# Redesigning a nanobody against an XRE family transcriptional regulator

The starting design is a 122-residue nanobody that sits against a largely helical surface of an XRE family transcriptional regulator. Every structure and binding outcome here is a computer prediction, with no laboratory measurement behind it.

Target sequence: MKTAIDERILSLPRYLKKNGKIKRIQEFYDEVGISKQRFNKIKKQDISDINAHFTVEQIHKIGKAYDIDFNWIFGRADAEIKTKSKQ

Starting nanobody: QVQLQESGGGSVQAGGSLTLSCAASGYGYILVVMGWFRQAPGKENEGVAAIFTLIGKTTYADSVKGRFTISRDNAKDTVYLRMNSLKPEDTAIYYCASLSSDTETGAFGVYWGQGTQVTVSS

The two are predicted to dock like this:
Amino acid sequence: MKTAIDERILSLPRYLKKNGKIKRIQEFYDEVGISKQRFNKIKKQDISDINAHFTVEQIHKIGKAYDIDFNWIFGRADAEIKTKSKQ
Amino acid sequence: QVQLQESGGGSVQAGGSLTLSCAASGYGYILVVMGWFRQAPGKENEGVAAIFTLIGKTTYADSVKGRFTISRDNAKDTVYLRMNSLKPEDTAIYYCASLSSDTETGAFGVYWGQGTQVTVSS
Repeated sequence: MKTAIDERILSLPRYLKKNGKIKRIQEFYDEVGISKQRFNKIKKQDISDINAHFTVEQIHKIGKAYDIDFNWIFGRADAEIKTKSKQ
Repeated sequence: QVQLQESGGGSVQAGGSLTLSCAASGYGYILVVMGWFRQAPGKENEGVAAIFTLIGKTTYADSVKGRFTISRDNAKDTVYLRMNSLKPEDTAIYYCASLSSDTETGAFGVYWGQGTQVTVSS
């Protein structure tokens, strides 16, 4: 099932293009090391009853290449994902 | 499932130093990014520092650059926040957070600690 984190990363290529960081979406795929087919598989995982997610290596390549705001990574939607604090 | 435990908070006078620790525990996870957030009374949660665990890249909020350092013990699932030249404005509850990958499904989740209080008196 697609998570809020999946959705934020899936929105990243369009965001980067809109802000002039890349000129074509293919640049994101190449830089991150993900195929268009795999990217779409992650995007459509709720429809196709599959469990597909970005890899740890891909997340780190995103961080290395694109000065991503770490607040965005953890975001307001992530704050809604409750973690139990030990008392 | 990842559980995070902060330690090292306390009271200190302006100009002083503190080091916070965050230990991750549990099964079936890979730590991808770990970071520190803080929340002062009446203010929004603010990102302070983060580290990409496997590549070692760090990021900092502008308000703490040059004063705070995030680091990771490569042998442990522990990150540290060394805070120097502390100011009254740094007073907040500091929360550890992790972006972690489930080793079985590959799904990412965000996990938060319970927070540790840092108080800086003038």

Residues are numbered sequentially along each chain, without an antibody numbering scheme.

The binder's CDR1 lies against target V56, I59 and F74. CDR2 covers target H60, G63 and F70, with binder K57 forming a salt bridge to target D67. In CDR3, F108 nestles among target I5, F54, T55 and I59. The framework joins in too, with binder F37 meeting target F70, N71 and F74.

## Trial 1: Y111→I

The Y111→I variant is predicted to engage the target about as strongly as the starting design, which remains the running best. Neither tyrosine nor isoleucine makes a lasting target contact from this CDR3 position, which probably explains why the ring is dispensable.

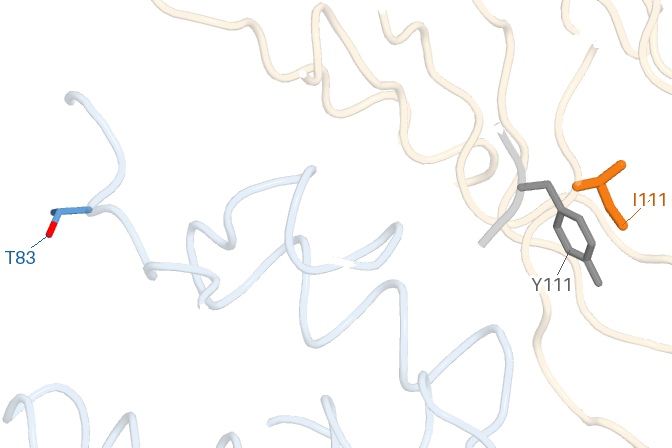
Binder Y111→I near target T83, with the old side chain in gray, the new one in orange and the target in blue. The close-ups each come from a single predicted structure, whose polar contacts are dashed; the text counts only contacts that most of the models share.

## Trial 2: G35→L

Where G35→L is made, predicted affinity falls steeply. This CDR1 glycine only grazes target F74, and the leucine variant cannot be placed reliably on the target. There may simply be no room for a bulky side chain, so glycine stays.

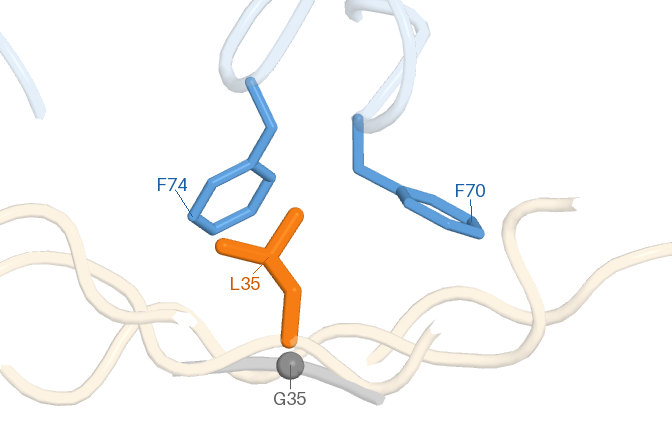
Binder G35→L, overlaid on the earlier pose, with target F70 and F74.

## Trial 3: F52→N

Due to F52→N, the modelled interaction is severely undermined. In CDR2, F52 rests against target H60, G63 and I73, whereas asparagine leaves the binding arrangement uncertain. A small polar amide presumably cannot replace that broad nonpolar face, and the substitution is dropped.

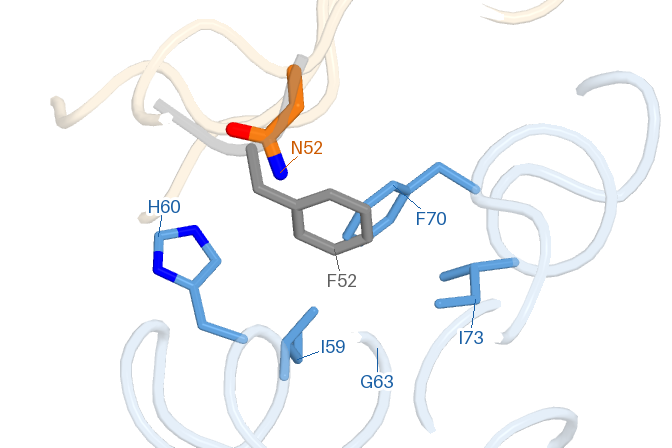
Binder F52→N with target H60, G63 and I73.

## Trial 4: V33→L

The V33→L variant is predicted to engage the target more strongly than the running best, and takes its place. Valine at this CDR1 position touches target F74, while leucine also reaches I73. The extra carbon plausibly fills the hydrophobic patch better. The gain comes even though binder E44 now sits near target D78, another negative charge.

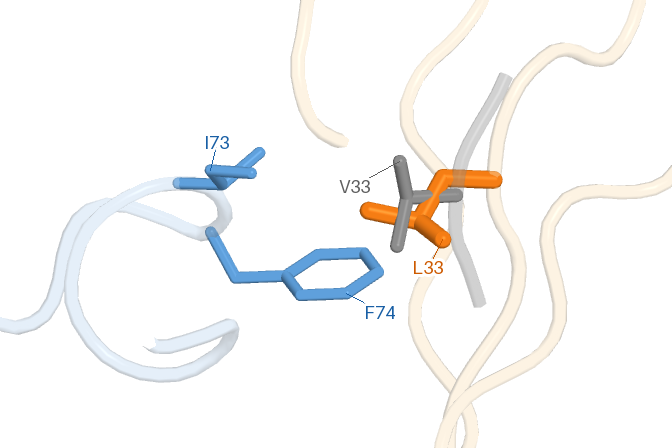
Binder V33→L beside target I73 and F74.

## Trial 5: L31→P

With L31→P, computed affinity climbs, and proline joins L33 in the running best. Neither residue at this CDR1 position holds a contact with the target. Elsewhere, binder L54 gains a backbone hydrogen bond to target H60, and binder L33 loses touch with target I73. Proline restricts the backbone, so it may help indirectly by favoring a suitable loop shape.

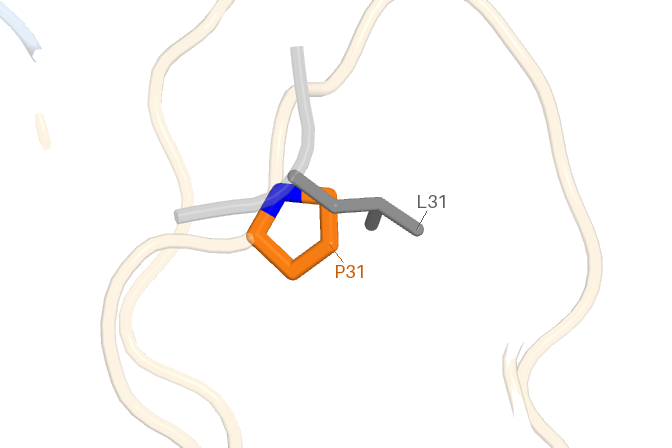
Binder L31→P, with no target residue close enough to draw.

## Trial 6: K57→R/F108→D

Due to K57→R/F108→D, the predicted interaction is badly weakened, and neither substitution is kept. Binder K57 had bonded to target D67 and the G63 backbone, while binder F108 lay against target I5, T55, V56 and I59. The variant has no trustworthy placement. Arginine preserves the charge, so putting aspartate into a mostly nonpolar site is the likelier culprit, though the pair does not separate them.

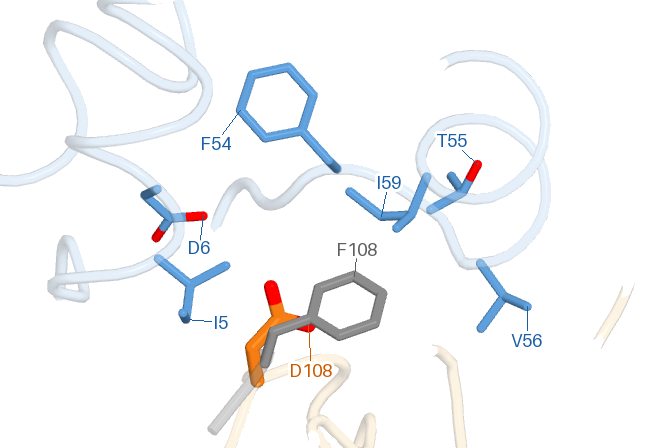
Binder F108→D, overlaid on the earlier pose, among target I5, T55, V56 and I59.

## Trial 7: A97→I

The A97→I variant is expected to engage the target far less strongly than the running best, so alanine stays. Both side chains meet target F74 from the base of CDR3, and the contacts alone do not explain the loss. One possibility is that branched isoleucine crowds a space suited to a methyl group.

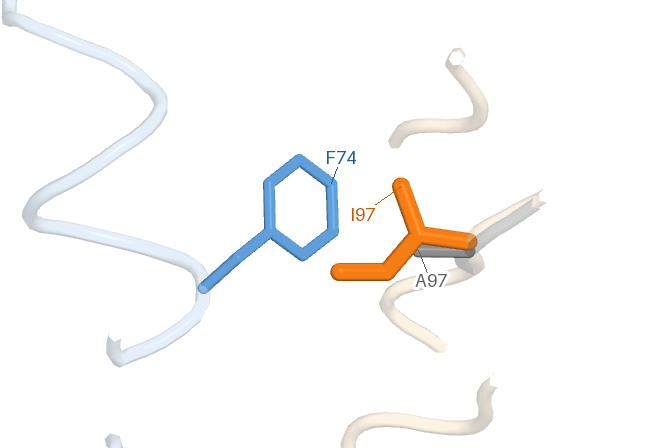
Binder A97→I beside target F74.

## Trial 8: L33→V/G106→N

Where L33→V/G106→N is made, predicted affinity drops, and the pair is set aside. Binder position 33 still meets target F74, and CDR3 position 106 still only brushes target H53 and F54. However, binder I30 leaves target V56, and binder L54 loses its backbone hydrogen bond to target H60. Undoing the earlier leucine substitution probably contributes, but asparagine's share is unknown.

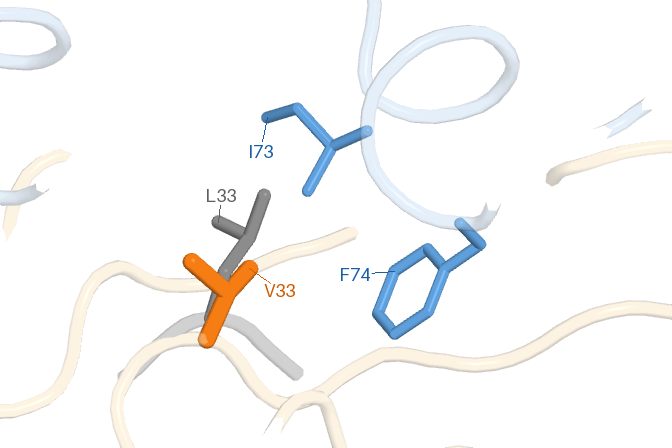
Binder L33→V beside target I73 and F74.

## Trial 9: Y111→W

After Y111→W, the modelled interaction is essentially undisturbed, and the running best keeps tyrosine. Tryptophan also finds no lasting target contact, and the loss of binder V32's backbone hydrogen bond to target H60 carries no evident cost. As with isoleucine, this position appears tolerant.

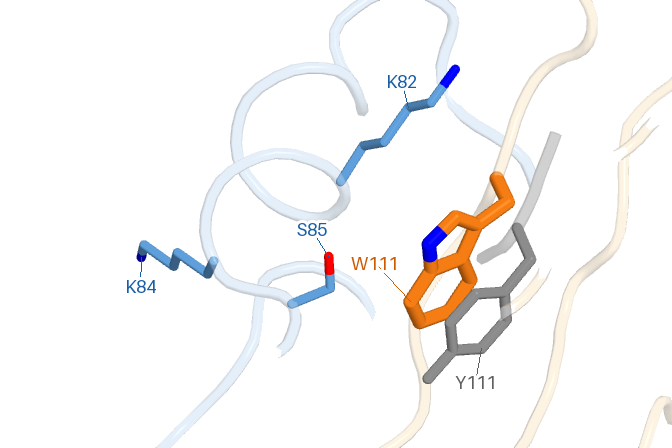
Binder Y111→W with target K82, K84 and S85.

## Trial 10: L33→V/S101→Y

The L33→V/S101→Y variant is predicted to bind much less strongly than the running best and is discarded. In CDR3, tyrosine presses on target V56, which serine only skimmed. Binder position 33 retains target F74, and binder K57 settles against target G63.

As in trial 8, though, binder I30 loses target V56 and binder L54 loses its hydrogen bond to target H60. The shared valine may account for those losses, with the bulky tyrosine perhaps adding strain.

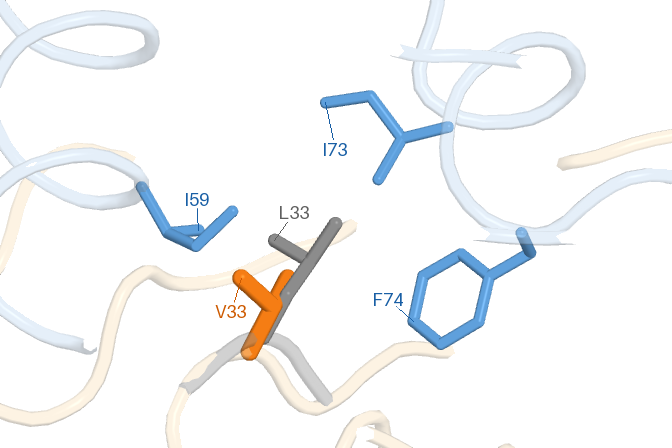
Binder L33→V with target I59, I73 and F74.

## Trial 11: F52→Y

With F52→Y, computed affinity is roughly preserved, leaving the running best unchanged. Tyrosine lies against target H60 and G63 just as phenylalanine does. Set beside the asparagine result, this suggests that the aromatic ring matters and an added hydroxyl makes little difference.

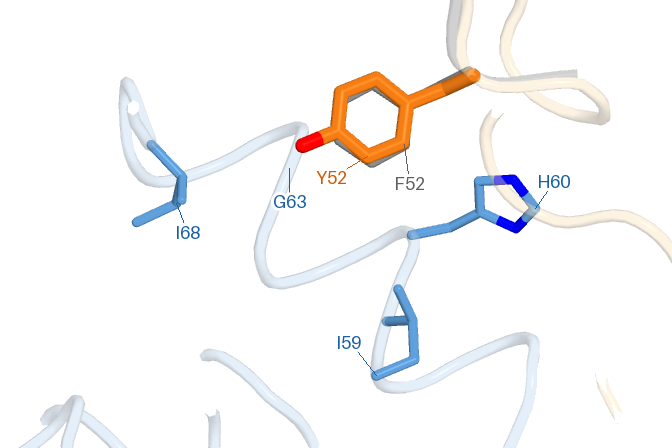
Binder F52→Y with target I59, H60, G63 and I68.

## Trial 12: L99→Y

Due to L99→Y, the predicted interaction is greatly undermined, and leucine is retained. Both residues reach target I5 and F74 from CDR3, so the contact partners offer no explanation. The longer, rigid ring with its polar tip may fit this hydrophobic spot poorly.

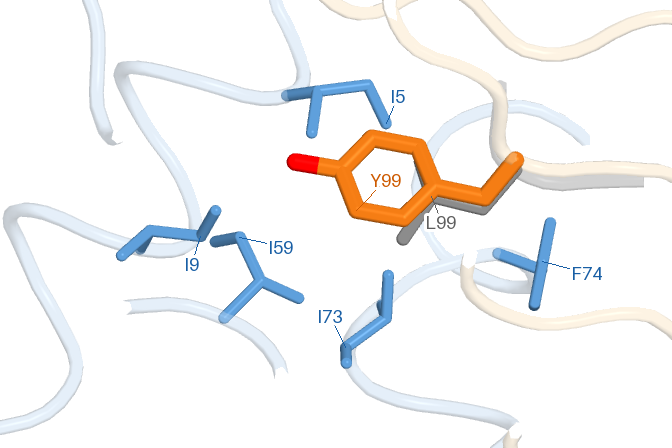
Binder L99→Y among target I5, I73 and F74.

## Trial 13: L54→F/G106→S

The L54→F/G106→S variant is expected to engage the target less strongly than the running best and is not carried forward. The new CDR2 phenylalanine still leans on target H60 but lacks leucine's backbone hydrogen bond to it. Binder K57 also loses its salt bridge to target D67. Serine, like glycine, scarcely reaches target H53 and F54. The lost bonds suggest a disturbed CDR2, although neither substitution is tested alone.

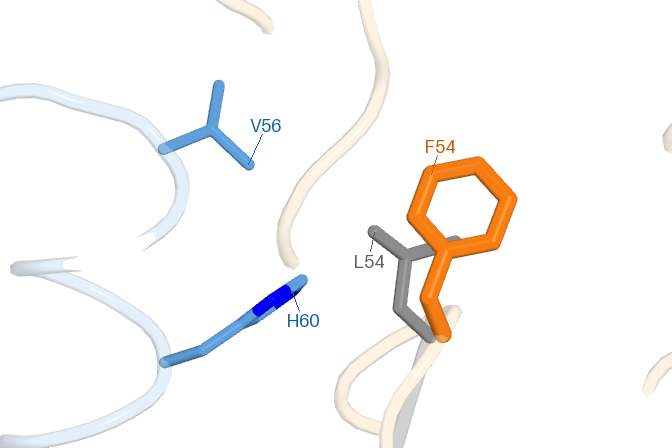
Binder L54→F beside target V56 and H60.

## Trial 14: I55→V

Where I55→V is made, predicted affinity declines, so isoleucine stays. In CDR2 it spans target H60 and K64, whereas valine loses K64 and makes only glancing contact with H60. Being one carbon shorter seems to leave it unable to cover this stretch of helix.

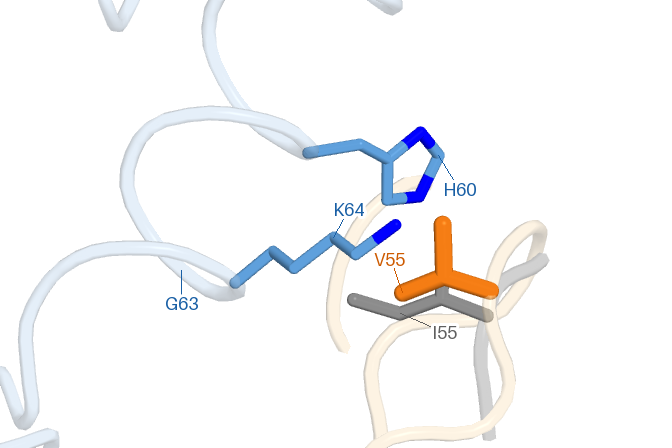
Binder I55→V with target H60, G63 and K64.

## Trial 15: L54→K

Due to L54→K, the modelled interaction is reinforced, giving a new running best. Lysine keeps the contact with target H60 and adds a salt bridge to target E57. Its hydrocarbon stem can stand in for leucine while its charged tip reaches the acid. That apparently outweighs the loss of the backbone hydrogen bonds from binder positions 32 and 54 to target H60.

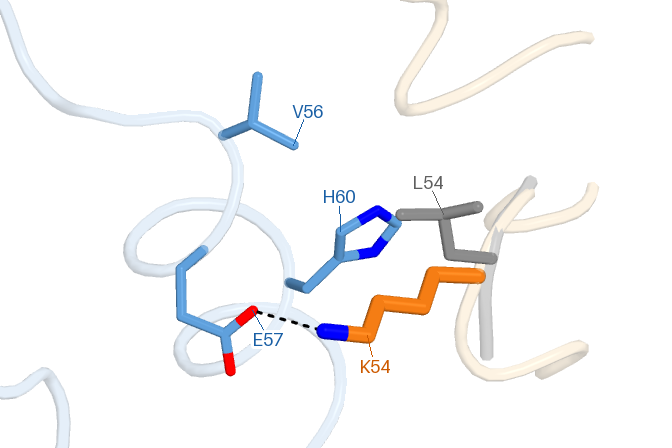
Binder L54→K with target V56, E57 and H60.

## Trial 16: L99→K

The L99→K variant is predicted to engage the target far less strongly than the running best, and leucine again stays. Leucine here touches target I5 and I73. Lysine instead pairs with target D6, hydrogen bonds to the I73 backbone and rests on F74.

Binder A107 shifts from target H53 to A4, and binder F108 picks up target F54. Meanwhile, binder K54 loses its salt bridge to target E57, and binder T105 its backbone hydrogen bond to target N51. Accommodating a charge in this nonpolar site seems to cost more than the new bonds return.

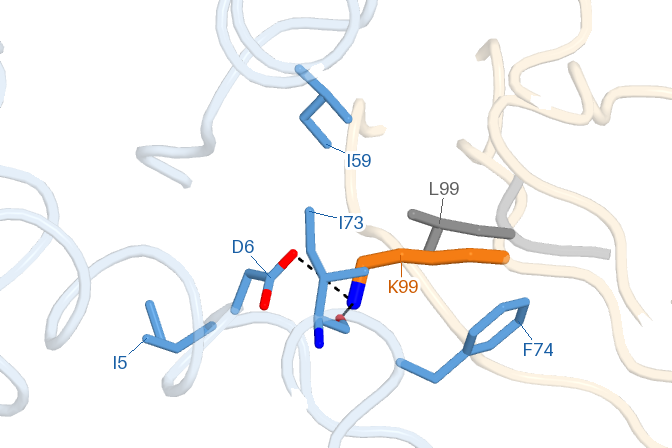
Binder L99→K among target I5, D6, I73 and F74.

## Trial 17: F52→W/T59→K

With F52→W/T59→K, computed affinity rises, and both CDR2 substitutions enter the running best. Tryptophan keeps target G63 and trades target H60 for I59. Lysine retains threonine's contact with target F70, adding a salt bridge to target D67 and a hydrogen bond to the target's I68 backbone.

Binder K57 gives up its own bridge to D67, and binder I55 loses target H60. The larger ring, the lysine's reach or both could explain the gain.

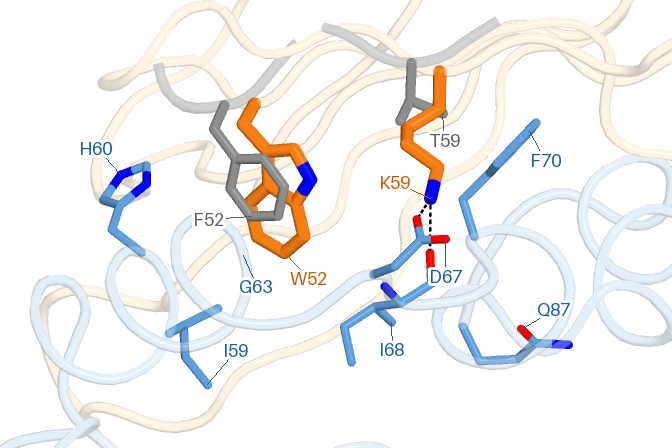
Binder F52→W/T59→K with target I59, G63, D67, I68 and F70.

## The final design: L31→P/V33→L/F52→W/L54→K/T59→K

The best design overall carries these five substitutions. It is predicted to bind far better than the starting nanobody, with a confidently modelled interface.

Final sequence: QVQLQESGGGSVQAGGSLTLSCAASGYGYIPVLMGWFRQAPGKENEGVAAIWTKIGKTKYADSVKGRFTISRDNAKDTVYLRMNSLKPEDTAIYYCASLSSDTETGAFGVYWGQGTQVTVSS

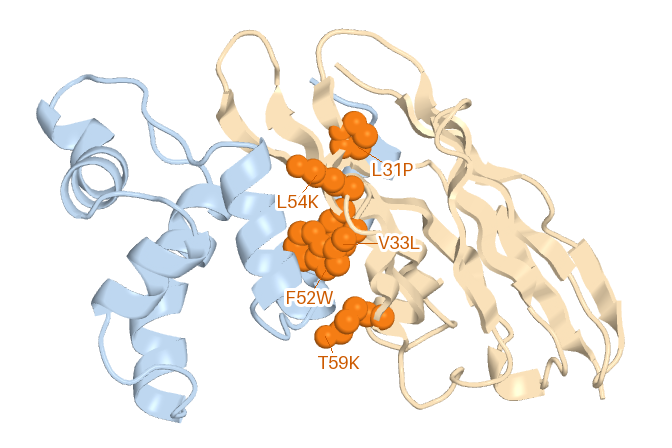
The final complex, with the target in pale blue, the binder in pale orange and the substituted side chains as orange spheres.

## What this target wants from a binder

The predictions favor a closely fitted hydrophobic center. Binder L33, F37, A97 and L99 gather around target F74, while binder F108 covers target I5, V56 and I59. Leucine suits binder positions 33 and 99, an aromatic ring suits 52, and isoleucine does better than valine at 55. Proline at 31 appears to help indirectly, and 111 tolerates both replacements tried.

Around that center, the favored design uses lysines that combine packing with charge pairing: binder K54 with target H60 and E57, and binder K59, tested only alongside W52, with target F70 and D67.

The predictions argue against bulk at binder positions 35 and 97, a small polar residue at 52, tyrosine or lysine at 99, and probably an acid at 108. A new salt bridge looks worthwhile when the surrounding fit survives it.